Engineer: The surface this binder covers is mostly loops, with exposed hydrophobic side chains and a positively charged stretch of helix beside them. The target is an NADPH-dependent FMN reductase-like domain-containing protein.

Target sequence: MIKSMGTLFVFWTGSNFQENGESRMKIGIIVFSKTNNTFSVAKRLRDALADKGLEVEIEQVIPEDDAPGVKPPIVFTNKPDVSPYDVVIFASPVWAFSLAGVMAEYLEQISSLQGKRVFSFVTKQLASKITGGNKANRQIKSAVAVKDGTVEKSFIVSWKNKKREQEIEGLIAEILKAV

Starting minibinder, 94 residues: MSEEEEEVEKQEKEVDEYLDEVAKNPEDEEELDENLLALYNLLKKYGVDIAGQAKDLAKFIADFIIIKHPELRGKRKELIQHILNKIIEWEKEQ

Predicted starting complex, target first:
């Protein structure tokens, strides 16, 4: 085998390193996903962040019952704790023209987002601007503000959009640039 | 807020109002179908590609109804199929 000369791409915009217990920036992607669409985007984002050397985890919000119409309080079989993360990315599908109720209830149960950088993205099947993507992101922004956080950027991925791949690549690029 | 963002938000509020009417008495099929037609026409007016997304639209509407009427959870498939059938019927009449 002929030796290959790899190209080293180093993108350094600032980072926290943790060695021997020293502080470093930690990123949590907090995702609710029923049909794998939202989770698949979260995995691609995790991989891109990890490829840049960032410490990132995906944590899934898992309710006991994820059917539409479950009344609060929603019981979670897995309820991610955001406290370890400096950067939190909330990810959810759009259901029924708004933010999925599972994610809305999860956000309500967070105690504080003070001092954290927050991003969000939502996925939806319908491609129109009036079919719930903007509303869902406004719901996340409002819930985060109640918890003393601020959403820096929000994104929509429409599964029926012919440019879906570009939407995903765009959100990944924007988040990589911001962190 | 830009003028475009204000218009989108205004249209979203109108869609929400029509959805509320759809969900008002969903077990009254005649009333349901009248309100579904009104919503269908509103979405067409605002440029939603209904023909290419009919099943997903039917799911969104059905799940909106179920959120308002949780007792209908067990009839989700039937409700989706009913709404889809009406959308297909109206698309053929175009």
């Amino acid at each position: 085998m002929i030796k290959s000369m790899g190209t080293l791409f180093v993108f350094w915009t600032g980072s926290n390193f943790q060695e021997n217990g020293e502080s470093r920036m930690k990123i949590g992607i907090i995702v609710f996903s029923k049909t794998n669409n939202t989770f698949s985007v979260a995995k691609r984002l995790r991989d891109a962040l990890a490829d840049k050397g960032l410490e990132v985890e995906i944590e899934q919000v898992i309710p006991e019952d994820d059917a539409p119409g479950v009344k609060p309080p929603i019981v979670f079989t897995n309820k991610p704790d955001v406290s370890p993360y400096d950067v939190v990315i909330f990810a959810s599908p759009v259901w029924a023209f708004s933010l999925a109720g599972v994610m809305a209830e999860y956000l309500e149960q967070i105690s504080s987002l003070q001092g954290k950088r927050v991003f969000s993205f939502v996925t939806k099947q319908l491609a129109s601007k009036i079919t719930g993507g903007n509303k869902a992101n406004r719901q996340i922004k409002s819930a985060v503000a109640v918890k003393d956080g601020t959403v820096e950027k929000s994104f929509i991925v429409s599964w029926k959009n012919k440019k879906r791949e570009q939407e995903i690549e765009g959100l990944i690029a924007e988040i990589l640039k911001a962190v | 807020m830009s003028e475009e963002e204000e218009e989108v938000e205004k249209q979203e509020k109108e869609v929400d109002e029509y959805l509320d009417e759809v969900a008002k008495n969903p077990e009254d099929e005649e009333e349901l179908d009248e309100n579904l037609l009104a919503l269908y026409n509103l979405l067409k007016k605002y440029g939603v590609d209904i023909a290419g997304q009919a099943k997903d639209l039917a799911k969104f509407i059905a799940d909106f109804i179920i959120i308002k009427h949780p007792e209908l959870r067990g009839k989700r498939k039937e409700l989706i199929q009913h709404i889809l059938n009406k959308i297909i019927e109206w698309e053929k009449e175009q």

Analyst: The binder's first and third helices lie against target F97, L126 and I130, with salt bridges around that patch. Every structure and binding change here is a computed prediction, not a measurement.

Engineer: Binder V15, in helix 1, only grazes target I130. Does V15->L strengthen binding?

Analyst: Yes, predicted binding strengthens, and this becomes the working design. Leucine rests against target F97 and I130, probably because its extra length spans the gap. Binder Q11 also gains contact with target I130, and binder F60 with target A96.

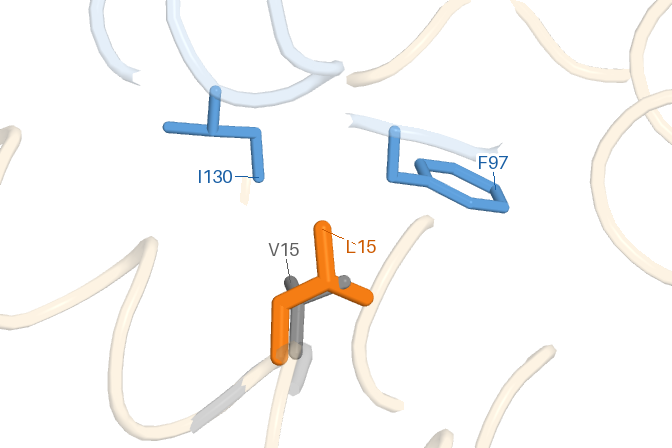
V15->L beside target F97 and I130, with the old side chain gray, the new one orange and target residues blue. These views use one predicted model apiece and draw its polar contacts as dashes; a bond that most other predictions lack is treated as absent in the text.

Engineer: Binder E9, in helix 1, has no lasting target contact. Does E9->D make the binder stickier?

Analyst: No, it is predicted to be about equally sticky, so E9 stays. Aspartate forms a salt bridge with target R138, but an exposed ion pair may barely repay the cost of shedding water.

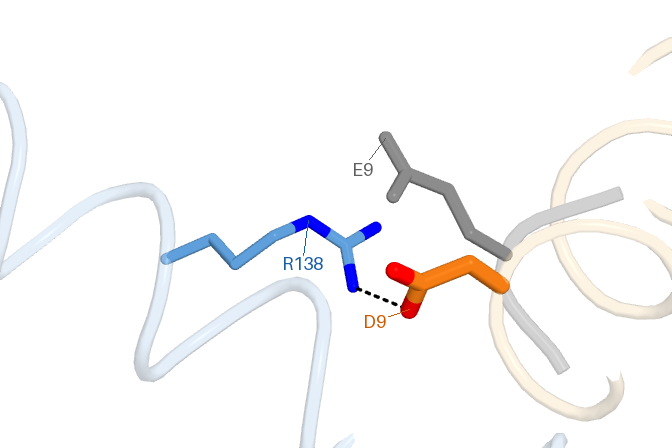
E9->D beside target R138.

Engineer: Binder I61, in helix 3, touches target F97, and the binder's loop residue P70 touches target K71. Does I61->F/P70->Q hold the target more firmly?

Analyst: No, far less firmly in the prediction. The phenylalanine still meets target F97, while the glutamine touches target G69 and K71 and hydrogen-bonds to the G69 backbone. However, binder L15 loses target F97, and binder F60 shifts off target V94 and A96. Crowding or a loosened loop could be responsible.

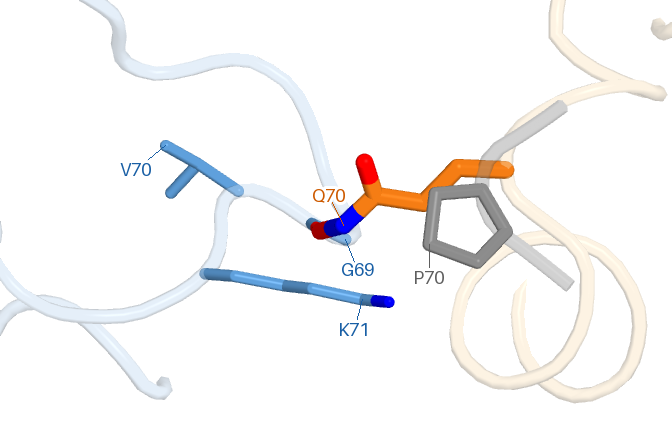
P70->Q beside target G69, V70 and K71.

Engineer: Binder F60, in helix 3, lies against target V94, A96, F97 and L126. Does F60->E make the association less stable?

Analyst: No, the modelled association becomes more stable, and E60 joins the working design. Glutamate keeps contact with target F97 and L126 and hydrogen-bonds to the backbone of target A96. This greasy-looking spot apparently offers a polar partner that phenylalanine cannot satisfy.

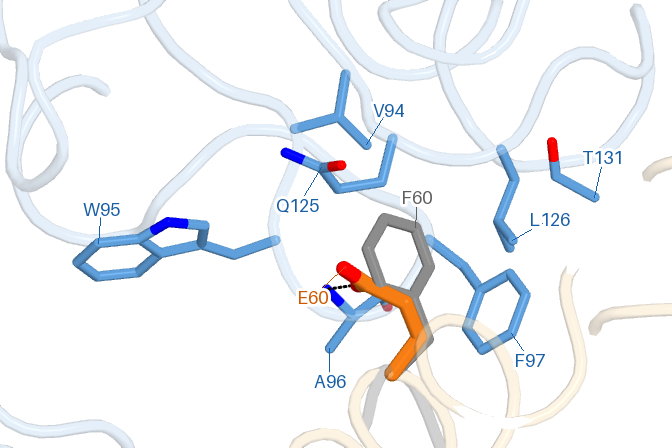
F60->E among target V94, A96, F97 and L126.

Engineer: Rate E60->V, which replaces that binder glutamate bonded to target A96.

Analyst: Most likely harmful to predicted binding, so E60 stays. Valine touches target A96, F97 and L126 but cannot make the hydrogen bond, and binder Q53 loses target K160. With both hydrophobic residues trailing glutamate, the backbone bond looks valuable.

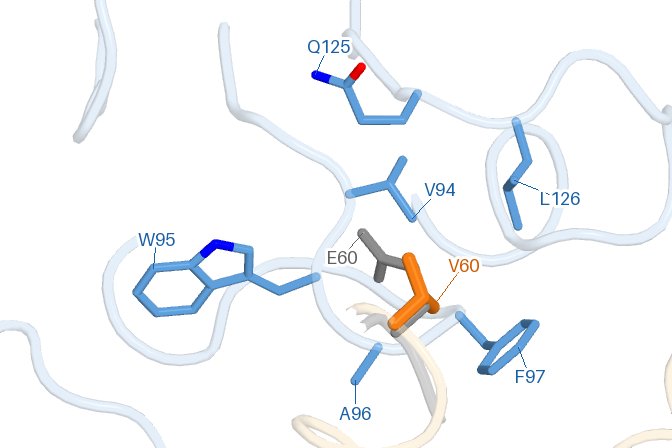
E60->V among target A96, F97 and L126.

Engineer: In the working design, the binder's loop residue P70 sits against target G69. Is P70->W predicted to be an improvement?

Analyst: No, a large step backward. The variant's placement on the target is too uncertain for contacts to explain why. Proline's rigidity may shape the loop, or tryptophan may simply be too large.

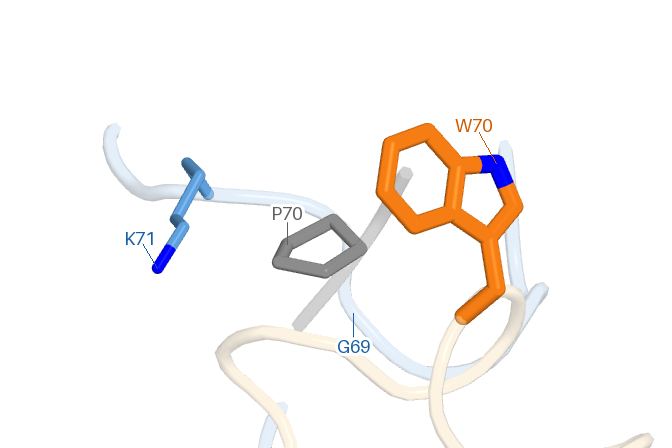
P70->W near target G69 and K71, with the variant laid onto the earlier design's pose.

Engineer: In binder helix 1, V8 touches target K129, and L15 touches target F97 and I130. Does V8->M/L15->Y strengthen binding?

Analyst: No, predicted binding gets much weaker. Methionine only brushes target K129, I130 and N134. Tyrosine keeps target F97 but trades I130 for T131, and binder E60 loses target L126. The bulky ring may unseat the interface, though either replacement could contribute.

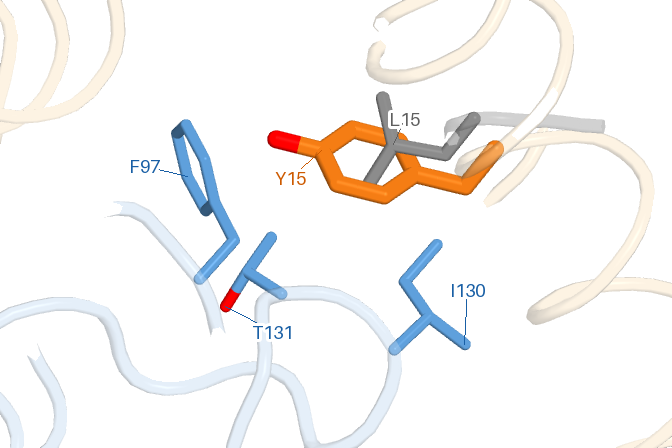
L15->Y beside target F97, I130 and T131.

Engineer: Does L15->N alone, replacing the leucine that spans target F97 and I130, make the binder stickier?

Analyst: No, it is expected to be less sticky. Asparagine hydrogen-bonds to the backbone of target I130 but gives up both hydrophobic contacts. Here, unlike at binder position 60, nonpolar packing seems worth more than a backbone bond.

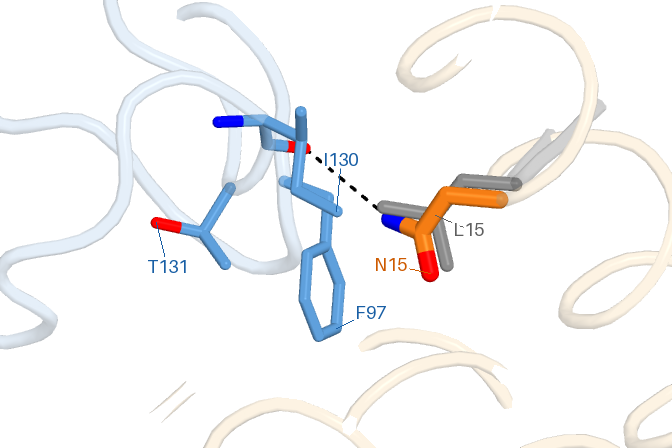
L15->N beside target F97, I130 and T131.

Engineer: In binder helix 3, Q53 touches target L126 and K160 and hydrogen-bonds to the target's A127 backbone. Binder K55 has no regular target partner. Does Q53->E/K55->E leave the target bound more firmly?

Analyst: Yes, more firmly by prediction, and both enter the working design. Binder E53 keeps target L126 and the A127 bond but loses K160, E55 makes no persistent contact, and binder V48 eases off target I130. The contacts don't explain the gain. Added negative charge may suit this lysine-rich surface, but neither replacement can be credited alone.

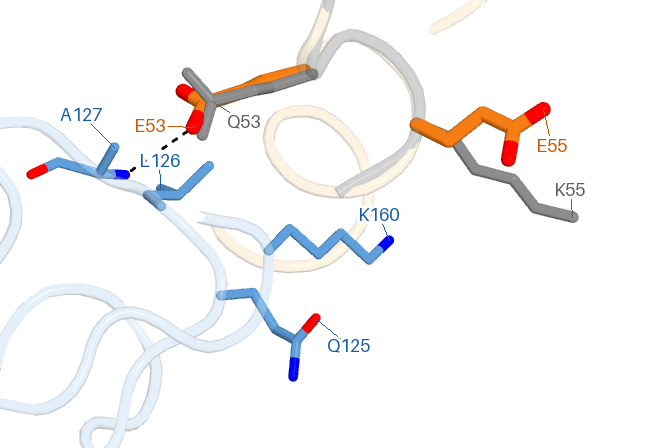
Q53->E/K55->E with target Q125, L126, A127 and K160.

Engineer: Binder Q11, in helix 1, leans on target I130. Does Q11->W make the association less stable?

Analyst: Yes, the computed association is less stable. Tryptophan touches the same target I130, so the contacts offer no clear cause. Its extra bulk finds no new partner.

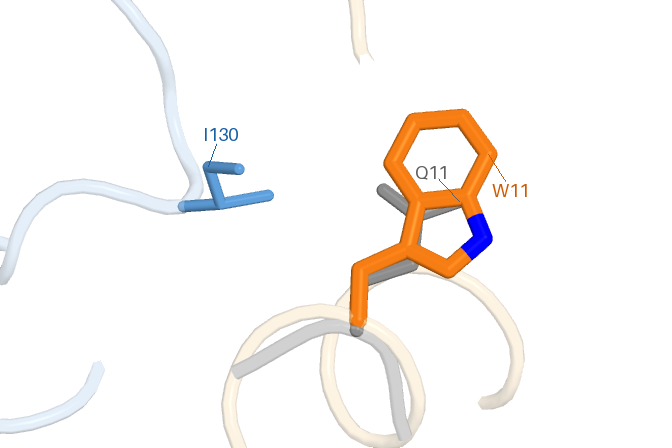
Q11->W beside target I130.

Engineer: Binder E12, in helix 1, touches target I130 and forms a salt bridge with target R138. Binder D56, in helix 3, touches target Q125 and pairs with target K160. Rate E12->F/D56->Q.

Analyst: Most likely very harmful, according to the prediction. Phenylalanine meets target I130, N134 and K135, and glutamine meets target Q125 and L126. Both salt bridges vanish, as does the one from binder R73 to target D65. Binder E9 picks up target R138, but that probably cannot offset the lost charge pairing.

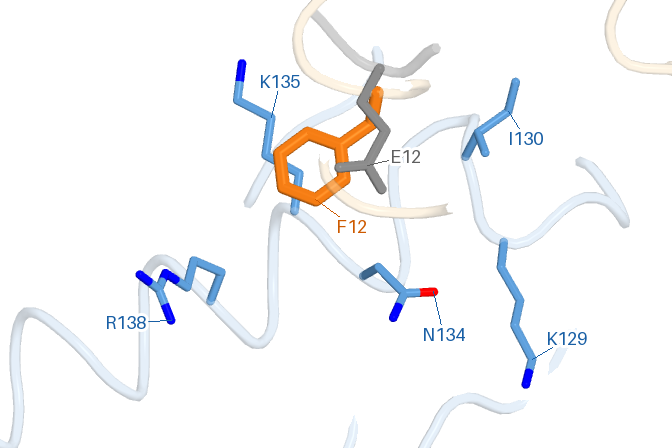
E12->F among target I130, N134, K135 and R138.

Engineer: Binder E12 is still paired with target R138 in the working design, and binder F64, in helix 3, covers target A96 and F97. Is E12->L/F64->V predicted to be an improvement?

Analyst: No, a step backward. Leucine touches target I130, N134 and K135, and valine retains target A96 and F97. Binder E9 again takes over target R138. Both designs lacking E12 suggest its charge matters, but neither isolates it, and the smaller valine may also cost packing.

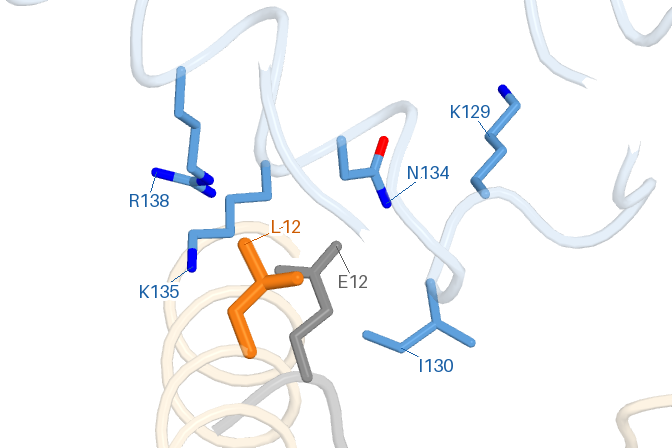
E12->L among target I130, N134, K135 and R138.

Engineer: The binder's loop residue V48 skims target S128, I130 and T131, while binder I83, in helix 4, has no consistent target contact. Does V48->K/I83->V strengthen binding?

Analyst: No, predicted binding gets weaker. Lysine hydrogen-bonds to target S128 and lies against it and I130, the new valine stays off the interface, and binder V8 loses target K129. Positive charge may be unwelcome here, or trimming I83 may loosen the binder's own fold.

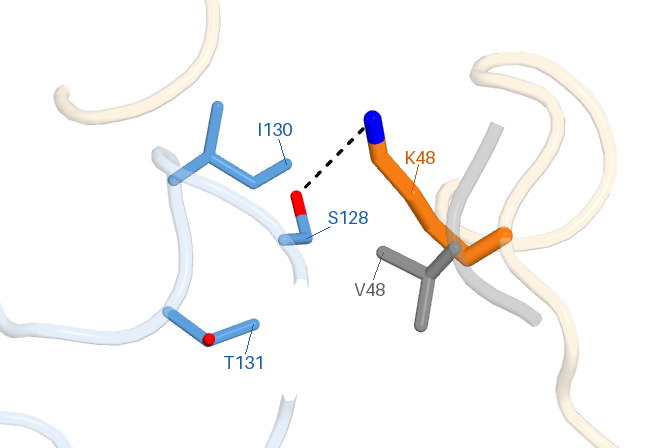
V48->K beside target S128, I130 and T131.

Engineer: Binder L15 touches target F97 and I130, and binder E53 engages target L126 and the A127 backbone. Does restoring the starting residues, L15->V/E53->Q, make the binder stickier?

Analyst: No, less sticky as modelled. Glutamine regains target K160, but valine reaches only target I130, and binder R73 loses its bridge to target D65. This fits leucine's earlier advantage, although the lost negative charge may matter too.

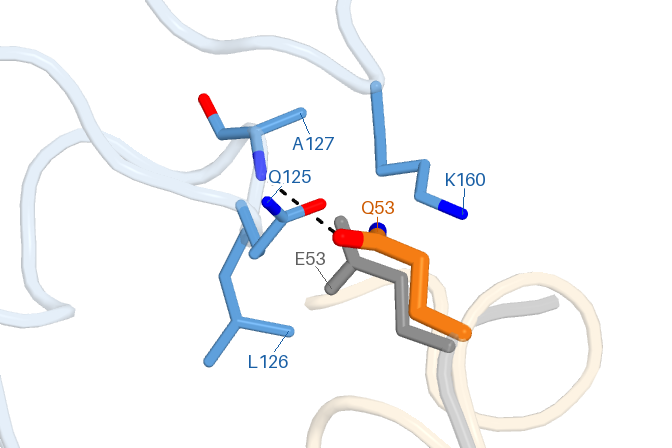
E53->Q with target Q125, L126, A127 and K160.

Engineer: Binder D16, in helix 1, forms a salt bridge with target K135. Does D16->A hold the target more firmly?

Analyst: No, about as firmly in the prediction, so D16 stays. Alanine has no lasting target contact, which suggests that this bridge contributes little.

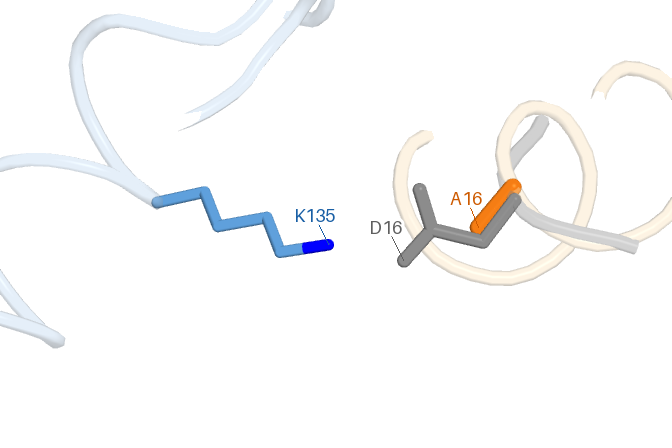
D16->A beside target K135.

Engineer: Which design comes out best overall?

Analyst: The one carrying V15->L/Q53->E/K55->E/F60->E. It is predicted to bind far better than the start, and its interface is modelled with confidence.

Final sequence: MSEEEEEVEKQEKELDEYLDEVAKNPEDEEELDENLLALYNLLKKYGVDIAGEAEDLAKEIADFIIIKHPELRGKRKELIQHILNKIIEWEKEQ

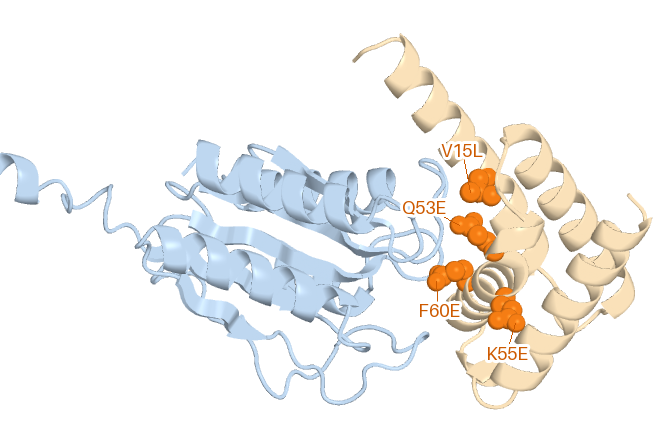
The final complex, with the target pale blue, the binder pale orange and side chains that differ from the start as orange spheres.

Engineer: What does this target want from a binder?

Analyst: The predictions favor hydrophobic cover over target F97, L126 and I130, supplied by binder L15, L19, Y46, L57, I61 and F64. At binder position 15 they prefer a medium-sized nonpolar side chain reaching both target F97 and I130. At position 60 they prefer glutamate, bonded to the target's A96 backbone.

Around that center they favor acidic binder residues: E53 and E55 as a pair, and probably E12 and D56 facing target R138 and K160. Salt bridges from binder positions 9 and 16 appear optional. On the binder, the predictions argue against replacing P70, putting tryptophan at 11, using a shorter or polar residue at 15, or making 60 hydrophobic.